Student: The target is lasso peptide biosynthesis B2 protein from Alphaproteobacteria, and the sequence may be a single domain of it.
Target sequence: MGTSLLIRVLGMQRSIGIVWWISARFPAPPLAASTDSLAERQARVIAAVAERLPRRPTCLPRALVLAGLLRRRRRVAELCVGARVAGGFGAHAWVEVDGRPVHEEADPASRYGCLWRLPTIGR
Starting binder: MEIDRYIERLFRATTSEEAKRVAREYVESARRSGASLEEVFRAPMTKLLELGLFDKAEALFAAVSQ

Predicted structure:
Amino acid sequence: MGTSLLIRVLGMQRSIGIVWWISARFPAPPLAASTDSLAERQARVIAAVAERLPRRPTCLPRALVLAGLLRRRRRVAELCVGARVAGGFGAHAWVEVDGRPVHEEADPASRYGCLWRLPTIGR
Amino acid sequence: MEIDRYIERLFRATTSEEAKRVAREYVESARRSGASLEEVFRAPMTKLLELGLFDKAEALFAAVSQ
Repeated sequence: MGTSLLIRVLGMQRSIGIVWWISARFPAPPLAASTDSLAERQARVIAAVAERLPRRPTCLPRALVLAGLLRRRRRVAELCVGARVAGGFGAHAWVEVDGRPVHEEADPASRYGCLWRLPTIGR
Repeated sequence: MEIDRYIERLFRATTSEEAKRVAREYVESARRSGASLEEVFRAPMTKLLELGLFDKAEALFAAVSQ
């Protein structure tokens, strides 16, 4: 389910609304792994899948799919969207678990002012 | 005010391709005029996300990522 959902969403670059609806409608069974461990593992799978796509998705659909997978398993996380606070303009999207970014080489908050957060639990 | 007019154009877009085109035009116009892209991105992106217009938010995000 997760890999199939991942391929469909990443390859099609579907909207946030579709991912969020699917994640609420089709919950996944509980899993024993910690949210940090699960998020890191799923981020690596998403990265590997993204590298094999004909058009590589930007960070927004990648972060969205990760957030959606965590939401399906009712894990607390946030999808974050930010913009560069210094230098030339840039935008970035990432996922945080317990305030920590997942699968990022550098802390995104050091480069990007956060504009918006979407929690996996709630709406 | 100009941000509100831009968002209104995106809101009225009826297809994903129209939303992408409108978003690209807006960003190109801002770049040519030397406008602060942070300002022209931040306010409309926040508004689109708050209103739940996610397909249009993705169009704007993609336009600034080119």
All structures here are computer models of the target with its binder, and every binding outcome is predicted from them, not measured. The first step is Phe61Gly, in the binder's helix 4. How does it fare?

Tutor: It is computed to be strongly unfavorable, so the start remains the parent. Phe61 packs against the target's Cys59, Leu60, Val81, Ala91, His92 and Ala93. With glycine, the model no longer places the binder reliably. Probably the loss of the whole side chain leaves this greasy patch uncovered.

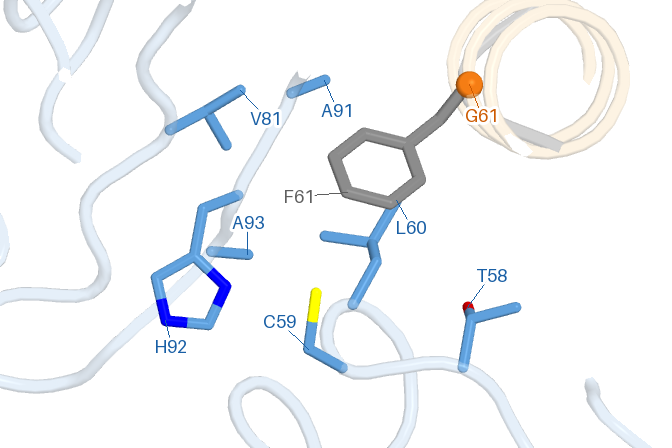
Phe61Gly laid onto the earlier design's pose, with the old side chain in gray, the new residue in orange, and the target's Thr58, Cys59, Leu60, Val81, Ala91, His92 and Ala93 in blue. Only one of the repeated predictions is pictured each time, with dashes for its possible hydrogen bonds; the description keeps to bonds found in a majority of the models.

Student: The same position takes a different residue next: Phe61Met.

Tutor: This mutation is expected to enhance affinity, and it becomes the parent. Met61 still packs on the target's Leu60, Ala91, His92 and Ala93, though not on Cys59 or Val81. Elsewhere, the binder's Phe54 gains packing on the target's Trp20 and Leu118, and the binder's Asp55 gains a hydrogen bond to the backbone of Ile16. A plausible reading is that methionine, long and nonpolar, keeps enough of the patch covered.

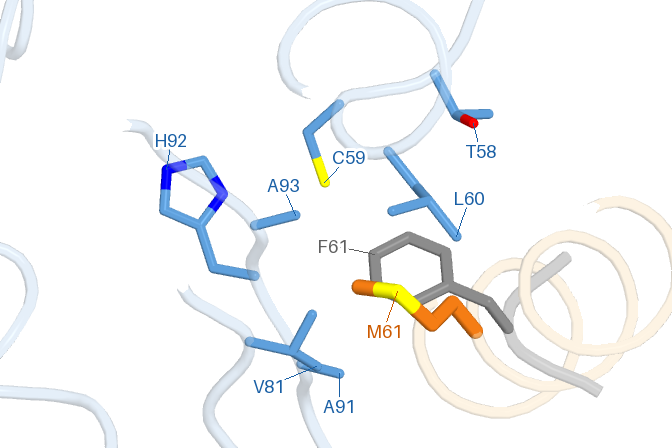
Phe61Met beside the target's Thr58, Cys59, Leu60, Val81, Ala91, His92 and Ala93.

Student: Now two mutations together, Arg31Phe + Glu58Leu, in helices 2 and 4.

Tutor: The pair is predicted to be very harmful, and the parent stays. Arg31 has no steady contact with the target, while the binder's Glu58 hydrogen-bonds to the target's Thr58 and packs on Pro61. Neither new residue has a dependable position in the model. Leucine cannot make that side-chain hydrogen bond, which may matter, but the step doesn't separate the two changes.

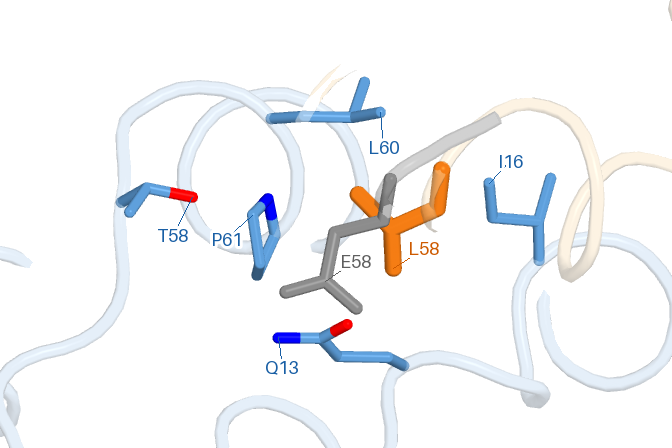
Glu58Leu near the target's Gln13, Ile16, Thr58, Leu60 and Pro61.

Student: What about Ala62Val, also in helix 4?

Tutor: The variant is expected to be a stronger binder and replaces the parent. Ala62 has no steady target contact; Val62 just grazes the target's Thr58. Meanwhile Phe54 loses its packing on Leu118. The extra nonpolar bulk may help a little at the edge, but contacts this light explain the gain only weakly.

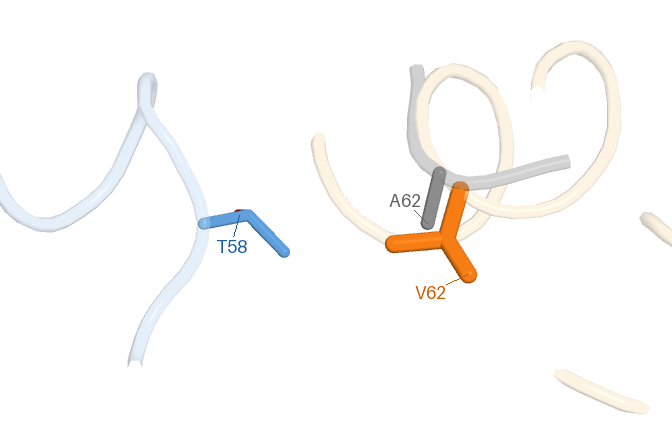
Ala62Val and the target's Thr58.

Student: Back to position 61, with Met61Ala.

Tutor: A much weaker binder is expected here, so the mutation is dropped. In the parent, Met61 packs on the target's Leu60, Ala91 and His92. With alanine, no trustworthy placement remains. As with glycine, the likely problem is a side chain too small for the site.

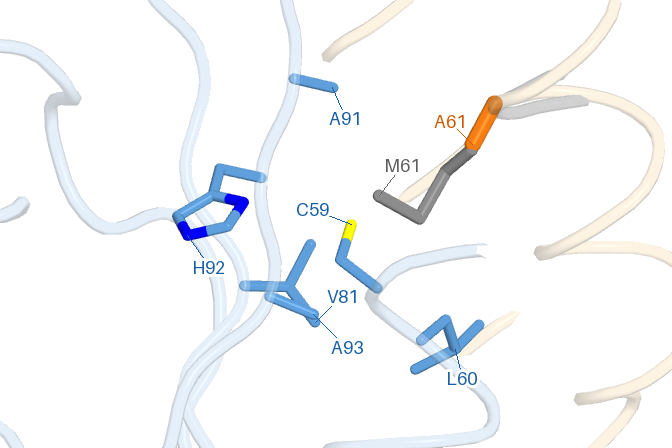
Met61Ala laid onto the earlier design's pose, with the target's Cys59, Leu60, Val81, Ala91, His92 and Ala93.

Student: The next step moves to helix 3: Thr46Val.

Tutor: It is computed to be favorable and is carried forward. Both threonine and valine touch the target's Leu115 only lightly, so the contact list hardly changes. One possible reason is that valine swaps a polar hydroxyl for a nonpolar methyl beside a leucine.

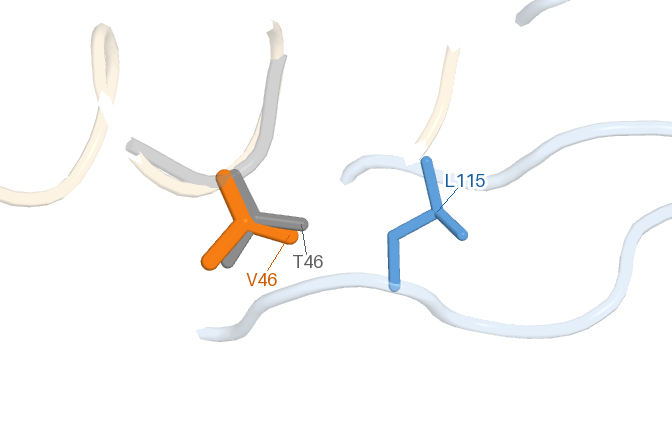
Thr46Val next to the target's Leu115.

Student: Another pair in helix 3: Phe41Trp + Leu49Asn.

Tutor: Together they are predicted to be severely harmful, and the parent is kept. Phe41 packs on the target's Ala83, Phe89, Ala91 and Leu115; Leu49 packs on Val81 and Trp116. The model can't settle either replacement. Polar asparagine is a poor match for nonpolar surroundings, and tryptophan may be too bulky, but the blame can't be divided from this step.

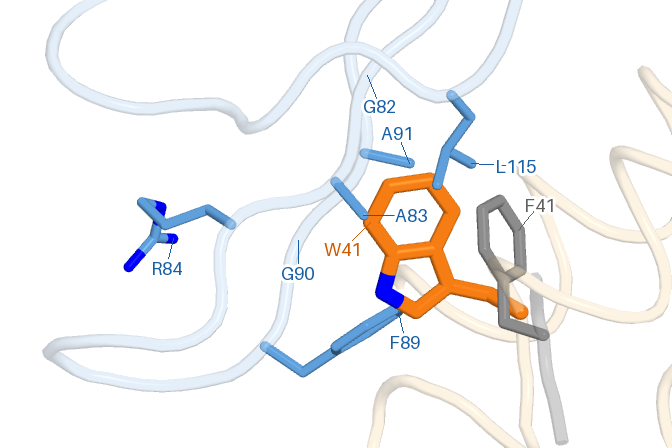
Phe41Trp laid onto the earlier design's pose, with the target's Gly82, Ala83, Arg84, Phe89, Gly90, Ala91 and Leu115.

Student: Then three at once: Met1Ser + Glu38Leu + Ser65Asn, in the starting loop, helix 3 and helix 4.

Tutor: The combination is predicted to be helpful and becomes the parent. Residue 1 has no steady target contact before or after. At 38, both glutamate and leucine pack on the target's Val85 and Phe89, and leucine suits those nonpolar neighbors better on general grounds. Ser65 only brushes the target's Ala91, whereas Asn65 hydrogen-bonds to its backbone. Phe54 also shifts, gaining Trp20 and Trp21 but losing Trp116, and Met61 loses Leu60. No single mutation can claim the improvement.

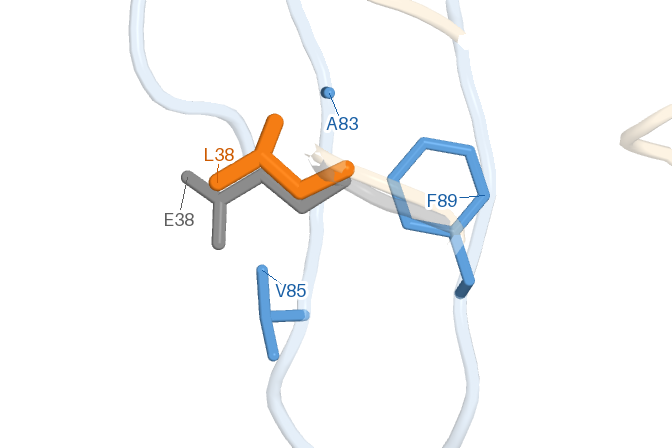
Glu38Leu with the target's Ala83, Val85 and Phe89.

Student: Val27Asp comes next, in helix 2.

Tutor: It is expected to reduce affinity sharply, and the parent stands. Neither valine nor aspartate has a steady contact with the target. The only listed change is at Phe54, which gains Trp116 and loses Trp21. Those contacts don't account for so large a drop.

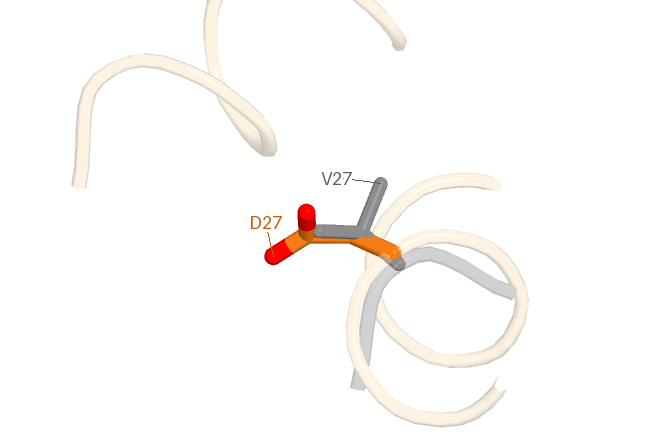
Val27Asp, with no target residue close enough to be drawn.

Student: And Gly52Leu + Glu58Tyr + Met61Ala, in a loop and helix 4?

Tutor: This trio is computed to be highly unfavorable, so nothing is carried forward. Gly52 lightly touches the target's Trp21. Glu58 packs on Ile16 and Pro61 and hydrogen-bonds to Thr58, while Met61 packs on Ala91 and His92. All three replacements lack a reliable pose. Met61Ala alone already does great damage in an earlier parent, so it may be enough here; the other two can't be judged.

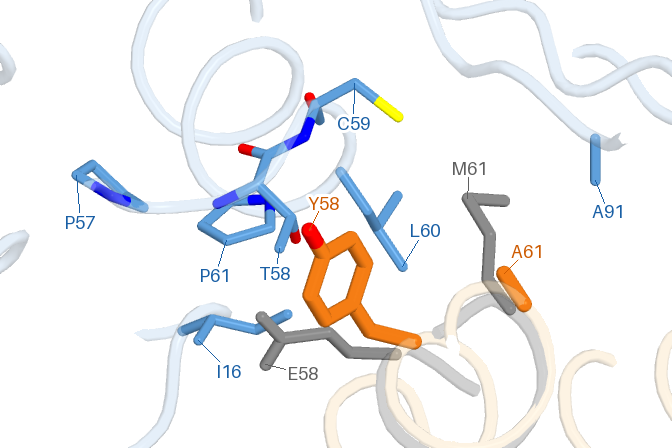
Glu58Tyr and Met61Ala laid onto the earlier design's pose, with the target's Ile16, Pro57, Thr58, Cys59, Leu60, Pro61 and Ala91.

Student: Position 41 returns, this time alone: Phe41Gln.

Tutor: The result is a far weaker predicted binder, and the parent is unchanged. Phe41 packs on the target's Ala83, Phe89, Ala91 and Leu115, and glutamine gets no dependable placement there. The probable cause is a polar side chain replacing an aromatic one among nonpolar residues.

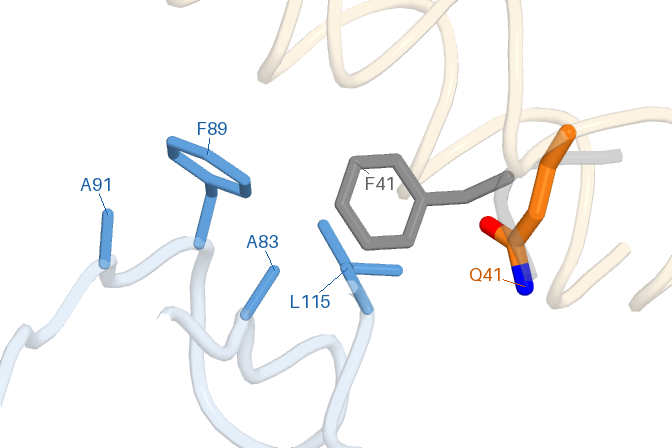
Phe41Gln with the target's Ala83, Phe89, Ala91 and Leu115.

Student: What does Leu37Ala do, nearby in helix 3?

Tutor: It is predicted to be harmful, though not drastically, and is not kept. Both leucine and alanine pack on the target's Phe89. Alanine is smaller, so it presumably covers less of that ring.

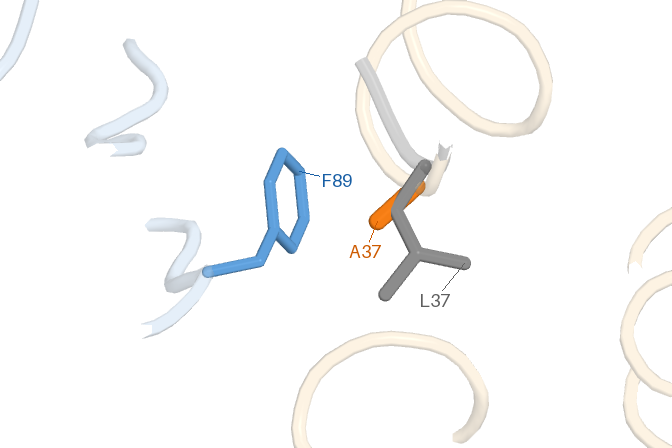
Leu37Ala against the target's Phe89.

Student: Suppose the original residue returns at 61: Met61Phe.

Tutor: The change is expected to give a weaker binder, so methionine stays. Phenylalanine actually reaches more widely, packing on the target's Cys59, Leu60, Ala91, His92 and Ala93, against only Ala91 and His92 for Met61. Phe54, however, loses Trp21. The contacts at 61 don't explain the decline; a broader footprint isn't automatically better.

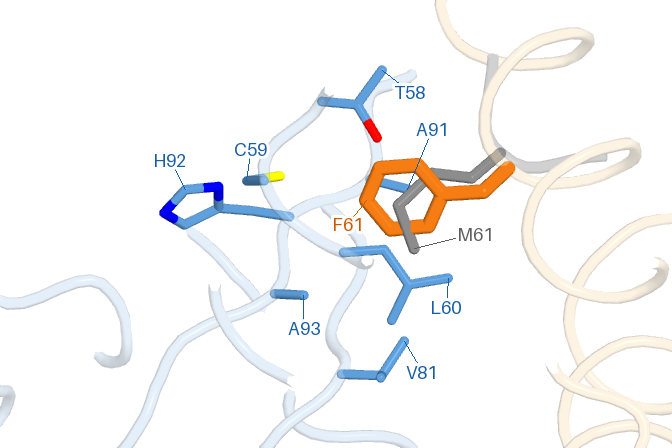
Met61Phe among the target's Thr58, Cys59, Leu60, Val81, Ala91, His92 and Ala93.

Student: Glu58Asp keeps the charge but shortens the side chain. Does that matter?

Tutor: It is predicted to be harmless, with essentially no change, and the parent keeps its glutamate. Either residue packs on the target's Ile16 and Pro61 and hydrogen-bonds to Thr58. The shared acidic group probably explains the tie.

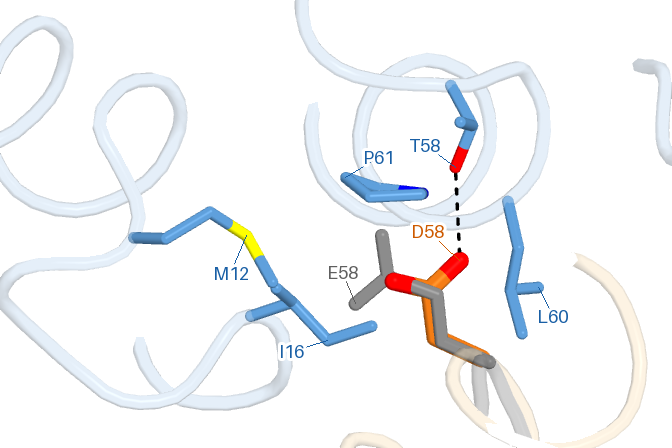
Glu58Asp near the target's Met12, Ile16, Thr58, Leu60 and Pro61.

Student: Next is Tyr26Leu + Val27Asp, neighbors in helix 2.

Tutor: This pair is computed to be favorable and becomes the parent, even though Val27Asp alone is strongly unfavorable in the same parent. Neither position steadily contacts the target. Elsewhere, Val46 gains packing on Leu115, Phe54 on Trp116 and Asp55 on Ile16, while Phe41 loses Ala83, Ala91 and Leu115. Aspartate's effect evidently depends on its neighbor, but the contacts don't show why.

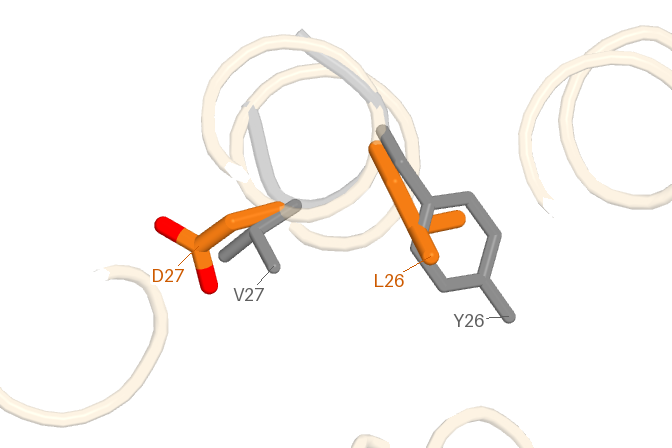
Tyr26Leu and Val27Asp, with no target residue close enough to be drawn.

Student: And Met61Phe + Asn65Ala, both in helix 4?

Tutor: Together they are expected to reduce affinity greatly, and the parent remains. Met61 packs on the target's Leu60, Ala91 and His92, and Asn65 hydrogen-bonds to the backbone of Ala91. Both replacements lose a reliable pose. Met61Phe alone is less damaging in an earlier parent, so losing asparagine's hydrogen bond may add to the harm, though Asn65Ala is never tested alone.

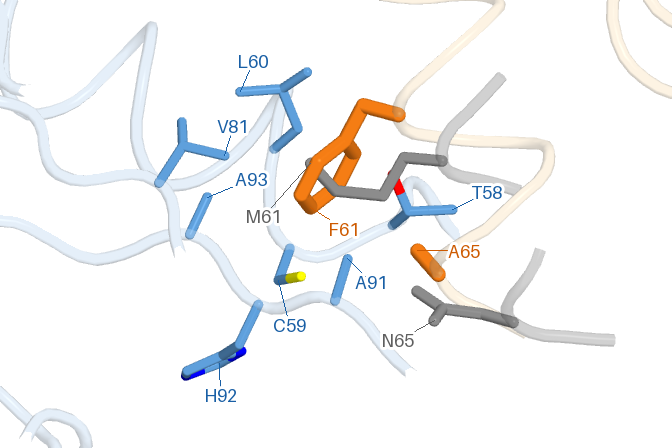
Met61Phe and Asn65Ala near the target's Thr58, Cys59, Leu60, Val81, Ala91, His92 and Ala93.

Student: So which design comes out best overall?

Tutor: The one carrying Tyr26Leu + Val27Asp on top of the earlier accepted mutations. It is expected to be a far stronger binder than the start, and its modeled interface is confident.
Final binder: SEIDRYIERLFRATTSEEAKRVARELDESARRSGASLLEVFRAPMVKLLELGLFDKAEALMVAVNQ

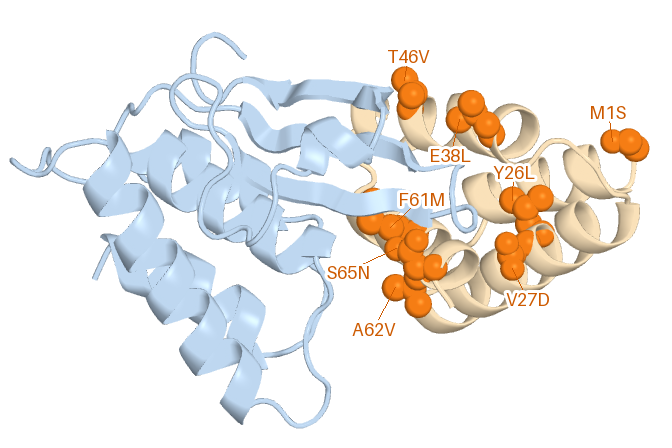
The whole final complex, with the target in pale blue, the binder in pale orange, and side chains that differ from the start as orange spheres.

Student: What does this target want from a binder?

Tutor: The predictions favor nonpolar side chains on helices 3 and 4, with a few polar ones placed where they can hydrogen-bond. At 61, facing the target's Leu60, Ala91 and His92, methionine does best; phenylalanine is worse, and glycine or alanine far worse. Position 41 favors phenylalanine by the target's Phe89, and glutamine should be avoided; tryptophan is tested only alongside Leu49Asn. Leucine beats alanine at 37.

At 58, an acidic residue suits the target's Thr58. Leucine and tyrosine appear only in failing combinations, so the case against them is suggestive. Valine is favored at 46 and 62. Leu38 and Asn65 look sensible, but they arrive together and their shares are unknown.

In the final model, Phe54 packs among the target's Ile16, Trp20, Leu64 and Trp116, while Asp55 hydrogen-bonds to Ser15 and to the backbone of Ile16 and Gly17. Both look worth keeping, though neither is ever mutated. Away from the interface, Val27Asp is best avoided unless Tyr26Leu comes with it.